Mutating a minibinder against an OmpH family protein

The target is an OmpH family outer membrane protein from Prevotellaceae.

Target sequence: MKRLLFVLTMLAALTASAQTEEQPVQAEKALFGYLSYDSAMHAMPDYALVLAQMAELREKYEAEQQRVADDFNKKYEEFLDGLSSFPQTILQKRQSELQEMLDKNIAFKKEGQRLLGMAEEEALAPLRQRLADVLATLGQQRGYAFILNTDLNAVPYINPTQGEDINEVVKELLK

Starting binder sequence: SSKNIFQYVLDLLIEVAQNSGDDEAIDEVIEALQDILDETDDDDDKEILKIMIKALKRYKKRRR

All structures and binding changes described here come from computer predictions, not laboratory measurements.

1. Q7P/R62K is predicted to impair binding relative to the starting design, which remains the baseline. In binder helix 1, Pro7 gains contacts with target Gln95 and Gln99. In helix 3, Arg62 pairs with target Glu77 and Asp81, whereas lysine, with its smaller charged group, reaches only Asp81. The two effects cannot be separated.

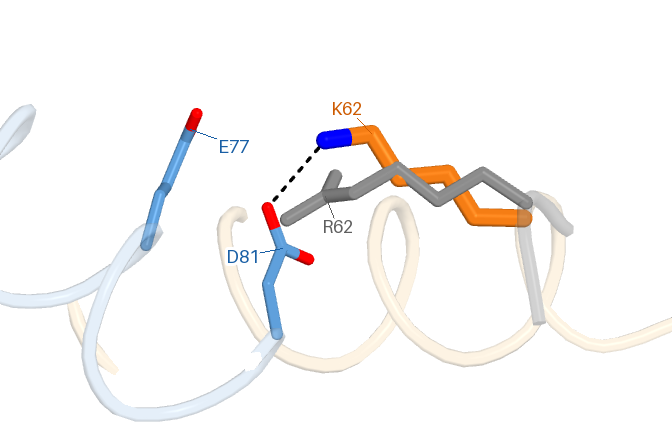
R62K beside target Glu77 and Asp81, with the old side chain gray, the new one orange and target residues blue. Here and below, any dashes link polar atoms that lie close in one sampled model; a bond that most other predictions lack is treated as absent in the text.

2. F6H/L13W, both in helix 1, is predicted to impair binding severely. Binder Phe6 lies against a largely nonpolar patch including target Phe72, Tyr76, Leu98 and Leu102, while Leu13 meets target Leu83. The mutant cannot be placed reliably, but histidine may be too polar or tryptophan too bulky.

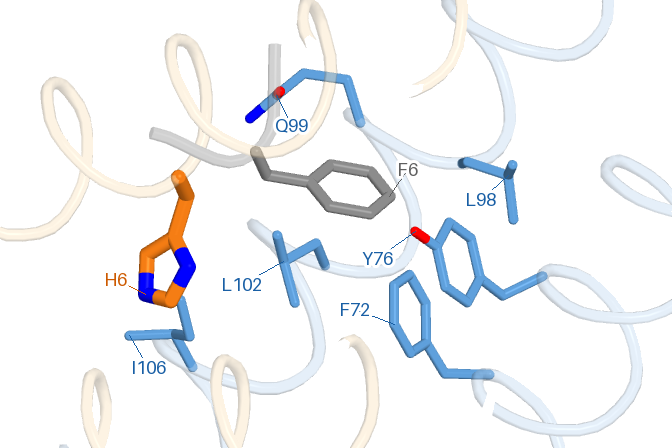
F6H among target Phe72, Tyr76, Leu98 and Leu102.

3. In helix 3, A55V/Y59L is predicted to impair binding greatly. Binder Ala55 sits against target Tyr76 and Glu77, and Tyr59 against target Leu80 and Asp81. No dependable complex emerges; crowding by the branched valine and loss of the broad aromatic ring are both plausible causes.

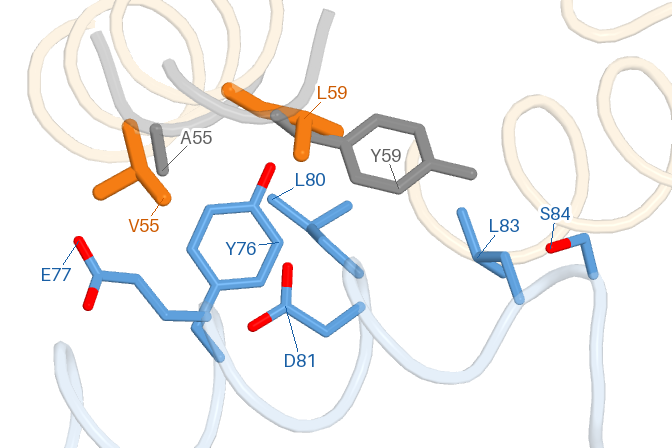
A55V/Y59L with target Tyr76, Glu77, Leu80 and Asp81.

4. K3Y/I51R is predicted to impair binding. Tyr3, in the binder's opening loop, keeps contact with target Gln99 but lacks lysine's charge for pairing with Asp103. Arg51 in helix 3, like the isoleucine it replaces, only grazes the target. Nearby, binder Glu47 and Ile48 lose target Lys109 and Leu102, suggesting a less well seated helix.

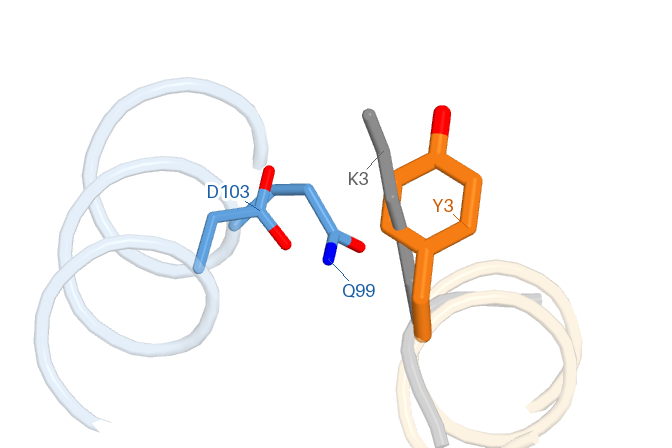
K3Y near target Gln99 and Asp103.

5. The mutations D11N/R62K are predicted to impair binding. In helix 1, Asn11 preserves the hydrogen bond to target Gln95 but drops aspartate's charge, which may weaken that bond. Binder Lys62 again keeps target Asp81 and loses Glu77. Neither mutation is tested alone, so the cause stays open.

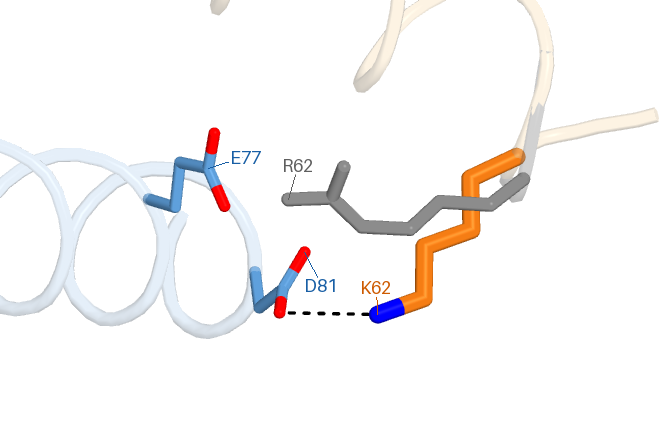
R62K opposite target Glu77 and Asp81.

6. D11Y/R58Y/R62S is predicted to impair binding sharply, and its position on the target is uncertain. The replaced binder side chains supply a hydrogen bond to target Gln95 and salt bridges to Glu77 and Asp81. Stripping polar anchors from helices 1 and 3 together probably costs too much.

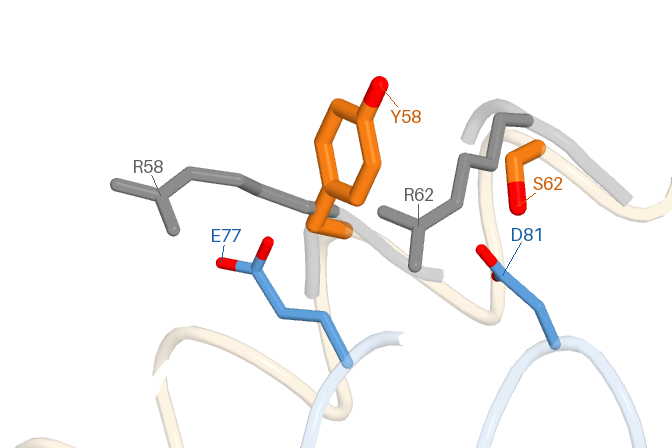
R58Y/R62S with target Glu77 and Asp81.

7. L13I/E31D/I51M is predicted to improve binding, and all three mutations enter the baseline. Binder Ile13 adds target Tyr76 and Leu80 to the existing Leu83 contact. The longer, flexible Met51 settles against target Phe72, Asn73 and Tyr76, where isoleucine makes little contact, although binder Phe6 loses some packing. Asp31 in helix 2 makes no lasting contact, so the nonpolar changes are the likelier contributors.

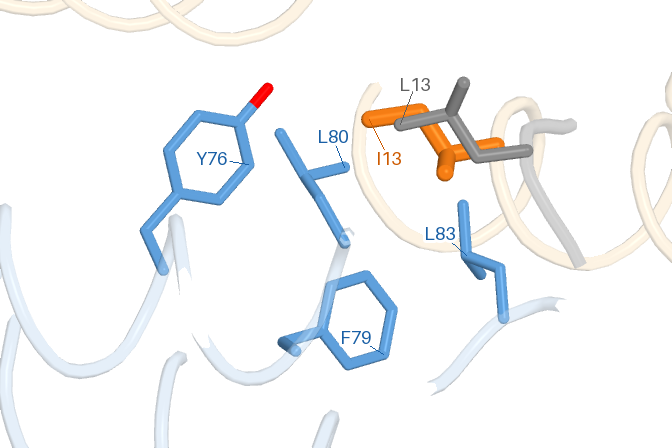
L13I beside target Tyr76, Phe79, Leu80 and Leu83.

8. Against this new baseline, D44E/L56F/Y59Q in helix 3 is predicted to impair binding. Glu44 and Phe56 retain their respective target partners, Lys109 and Leu80. Gln59 keeps target Leu80 but gives up Asp81 and Leu83, and binder Arg62 loses target Glu77. The missing tyrosine ring is a reasonable suspect.

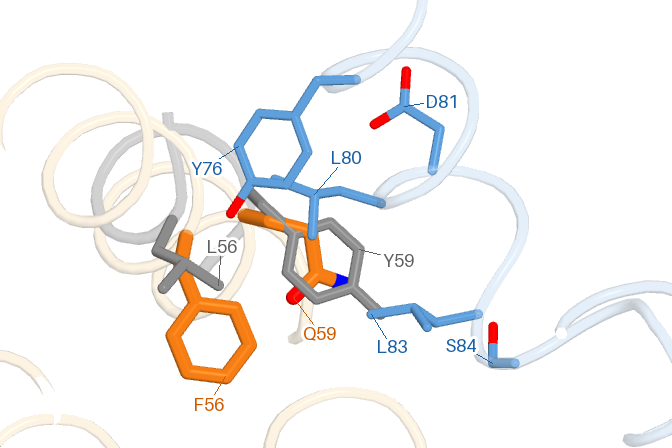
L56F/Y59Q near target Leu80, Asp81 and Leu83.

9. I13M/A55K is predicted to impair binding. Both residues gain contacts: Met13 reaches target Phe79, and Lys55 forms a salt bridge with target Glu77. However, binder Arg58 loses that same glutamate and Leu56 leaves target Leu80. The long lysine may simply displace existing interactions.

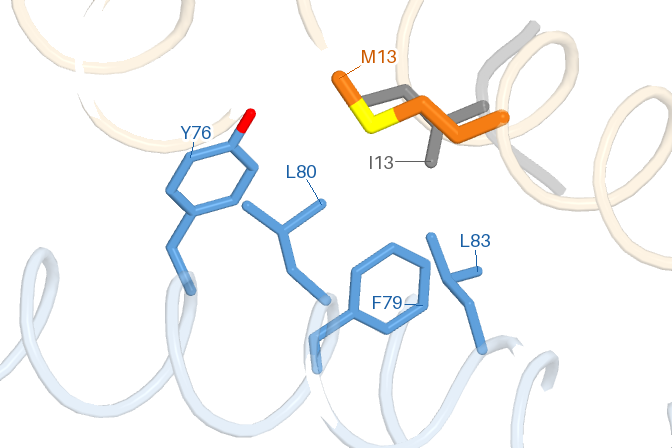
I13M among target Tyr76, Phe79, Leu80 and Leu83.

10. Together, M51I/R58K are predicted to impair binding. Restoring isoleucine gives up close packing against target Phe72, Asn73 and Tyr76, though binder Phe6 recovers its earlier contacts. Since Lys58 preserves the salt bridge to target Glu77, the reversion seems the more probable cause.

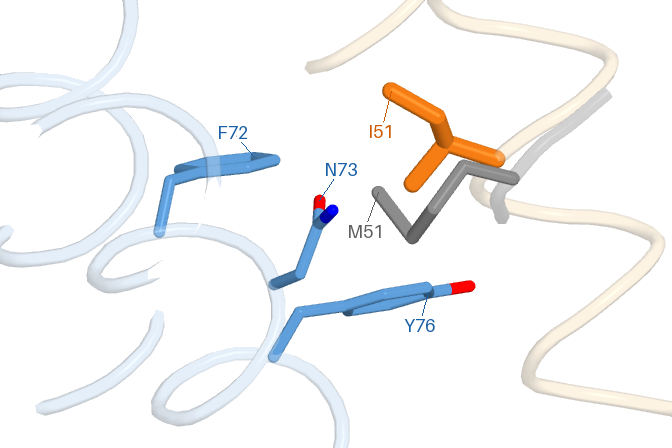
M51I facing target Phe72, Asn73 and Tyr76.

11. K3S/A55G/R58K leaves predicted binding about the same. Binder Ser3 forms hydrogen bonds to target Gln99 and Asp103, Gly55 loses alanine's packing against target Tyr76 and Glu77, and Lys58 maintains the charge pair with Glu77. Gains and losses may cancel, and none of these mutations is kept.

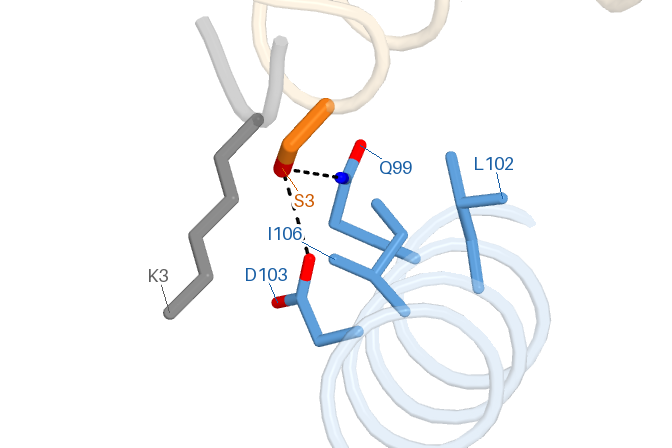
K3S alongside target Gln99 and Asp103.

12. L10S/M51G is predicted to impair binding. In helix 1, Leu10 touches target Tyr76, Gln95 and Leu98, but serine retains only Gln95. Binder Gly51 has no side chain to replace methionine's contacts. Removing nonpolar bulk from both helices probably leaves the target's aromatic patch poorly covered.

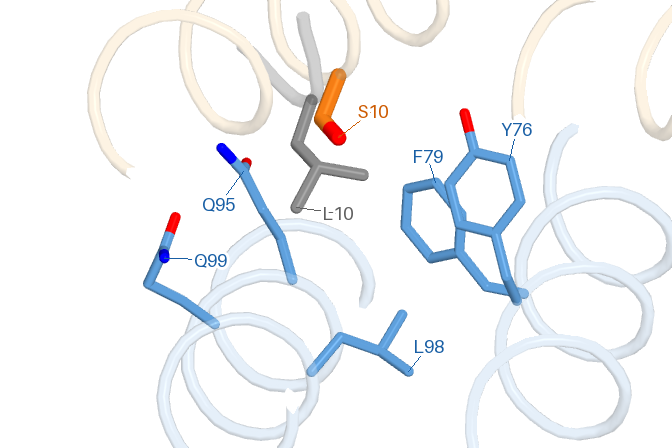
L10S with target Tyr76, Gln95 and Leu98.

13. D11E/R58Y is predicted to impair binding by a wide margin. Binder Glu11 keeps its charge, yet the longer side chain loses the hydrogen bond to target Gln95. Uncharged Tyr58 disengages from target Glu77, and binder Arg62 loses its bridge there too. As in mutant 6, disrupting both polar sites appears costly.

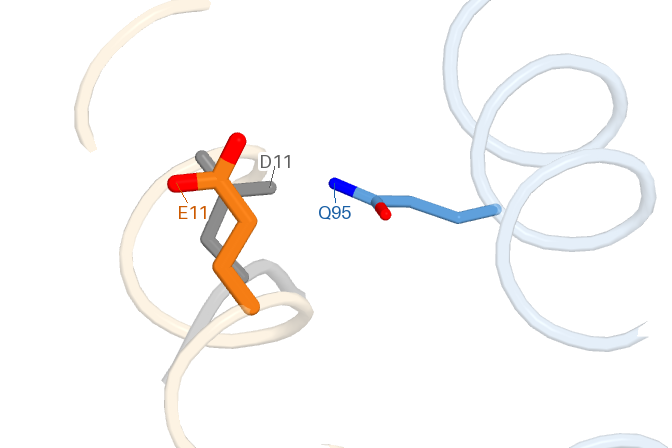
D11E next to target Gln95.

14. With Q18R/A55G, predicted binding is essentially unchanged, and the baseline stands. In helix 1, Arg18 only brushes target Gln88, against which glutamine rests. Binder Gly55 again loosens contact with target Tyr76 and Glu77, suggesting that alanine's methyl group is dispensable.

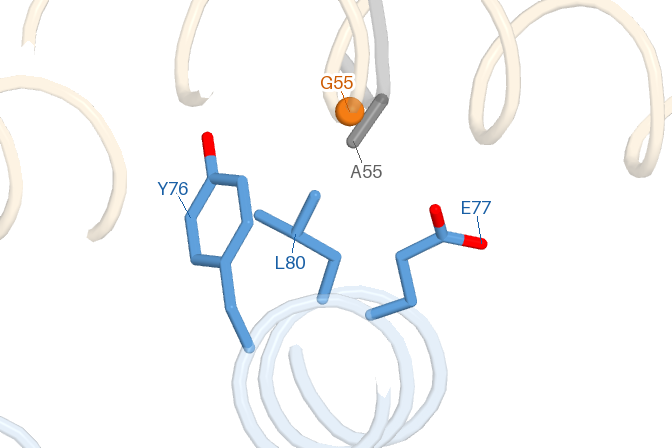
A55G near target Tyr76, Glu77 and Leu80.

15. K3Q/M51N/R62S has little effect on predicted binding and is not retained. Binder Gln3 still meets target Asp103, but Asn51 sheds most of methionine's packing and Ser62 forms no salt bridge. The contacts do not explain this tolerance, which cautions against treating Met51 or Arg62 as essential.

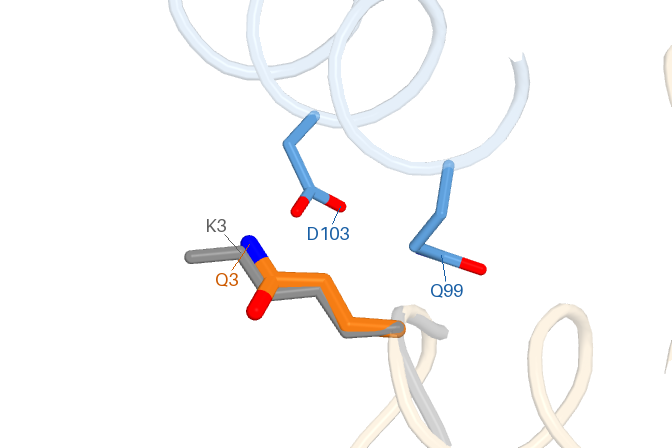
K3Q beside target Gln99 and Asp103.

16. F6E/Q18L/M52P is predicted to impair binding drastically. In the baseline, these binder positions touch target Leu102, Gln88 and Tyr76, respectively. Without a trustworthy model of the mutant complex, chemistry offers two explanations: Glu6 brings charge to a nonpolar patch, and Pro52 may distort helix 3.

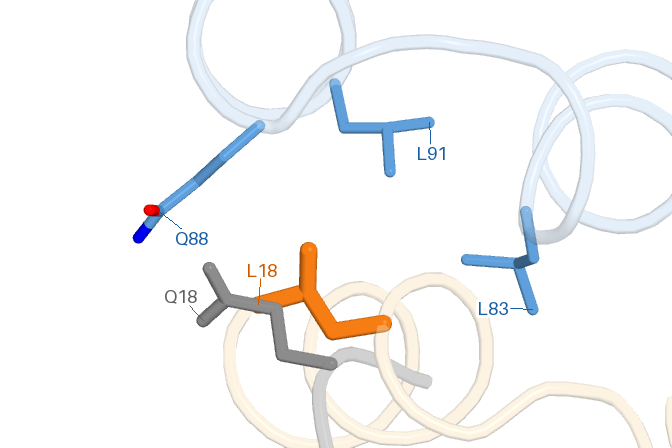
Q18L, overlaid on the baseline's pose, with target Leu83, Gln88 and Leu91.

17. Q7P/A17I, in helix 1, is predicted to improve binding and joins the baseline. Pro7 trades a backbone hydrogen bond to target Gln99 for packing, while Ile17 offers target Leu83 a larger nonpolar side chain. Binder Phe6 gains target Phe72, Tyr76 and Leu98, though some neighboring contacts lapse. Proline is often tolerated near a helix's start, but it also appears in mutant 1, and neither mutation can take sole credit.

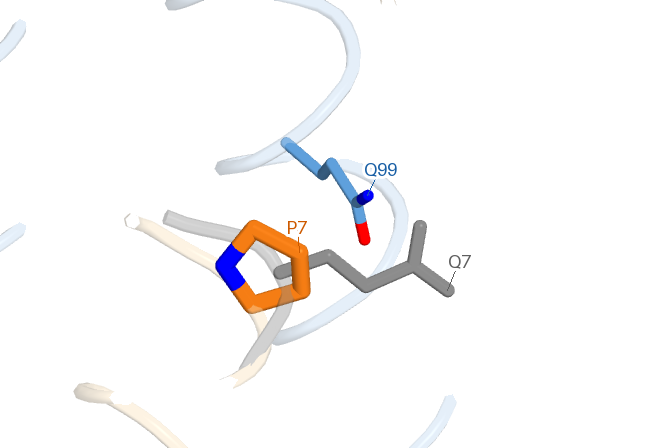
Q7P next to target Gln99.

18. K3S/Q18R/E39G is predicted to bind about as well as the updated baseline and is not adopted. Binder positions 3 and 39, the latter in helix 2, have no persistent target contact before or after. Arg18 gains hydrogen bonds to the backbone of target Leu83 and Phe86, but these bring no evident net benefit.

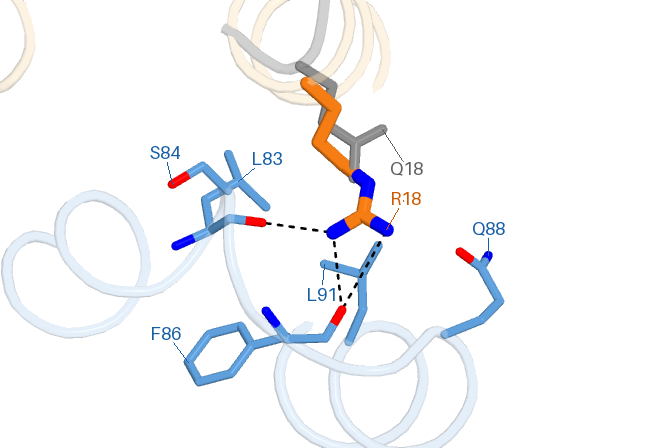
Q18R among target Leu83, Phe86 and Leu91.

19. A55G/R58K makes no appreciable difference to predicted binding, so the baseline is kept. Binder Gly55 loosens its contact with target Tyr76 and Glu77, while Lys58 preserves the salt bridge to Glu77. Either positive side chain seems adequate here.

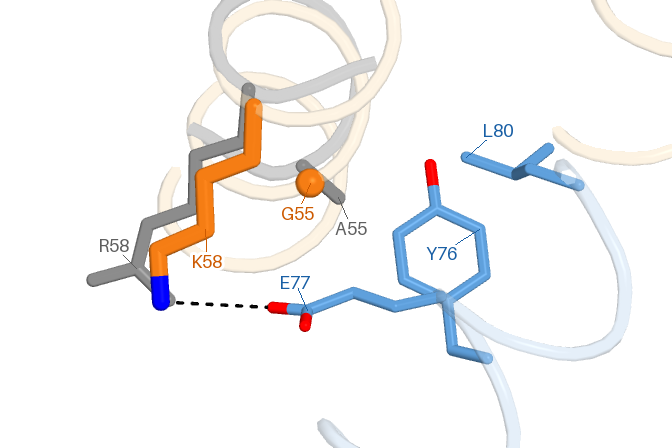
A55G/R58K with target Tyr76, Glu77 and Leu80.

The best design is mutant 17, which carries Q7P/L13I/A17I/E31D/I51M and is predicted to bind far better than the starting design.

Final binder sequence: SSKNIFPYVLDLIIEVIQNSGDDEAIDEVIDALQDILDETDDDDDKEILKMMIKALKRYKKRRR

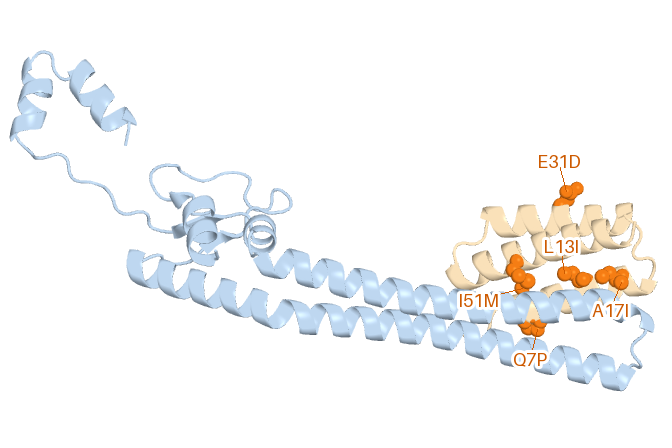
The final complex, with the target pale blue, the binder pale orange and side chains that differ from the start as orange spheres.

The predictions favor a binder whose helices 1 and 3 cover the target's nonpolar helical face. Binder Phe6 and Leu10 meet the patch around target Tyr76, Ile14 and Ile17 cover target Leu83, and aromatic Tyr59 rests on target Leu80. Binder Met51 and Met52 also flank Tyr76, although one mutant tolerates asparagine at 51. Ile13 and Pro7 belong to favorable combinations, with their individual contributions unresolved.

Around this core, the predictions favor aspartate at binder position 11 for target Gln95, arginine or lysine at 58 for target Glu77, and a small residue at 55. Binder Asp44 and Glu47 complement target Lys110 and Lys109. Because mutations are always combined, the warnings are inferences: avoid polar residues at 6 and 10, added bulk at 55, proline at 52, loss of the ring at 59, and especially disruption of 11 and 58 together.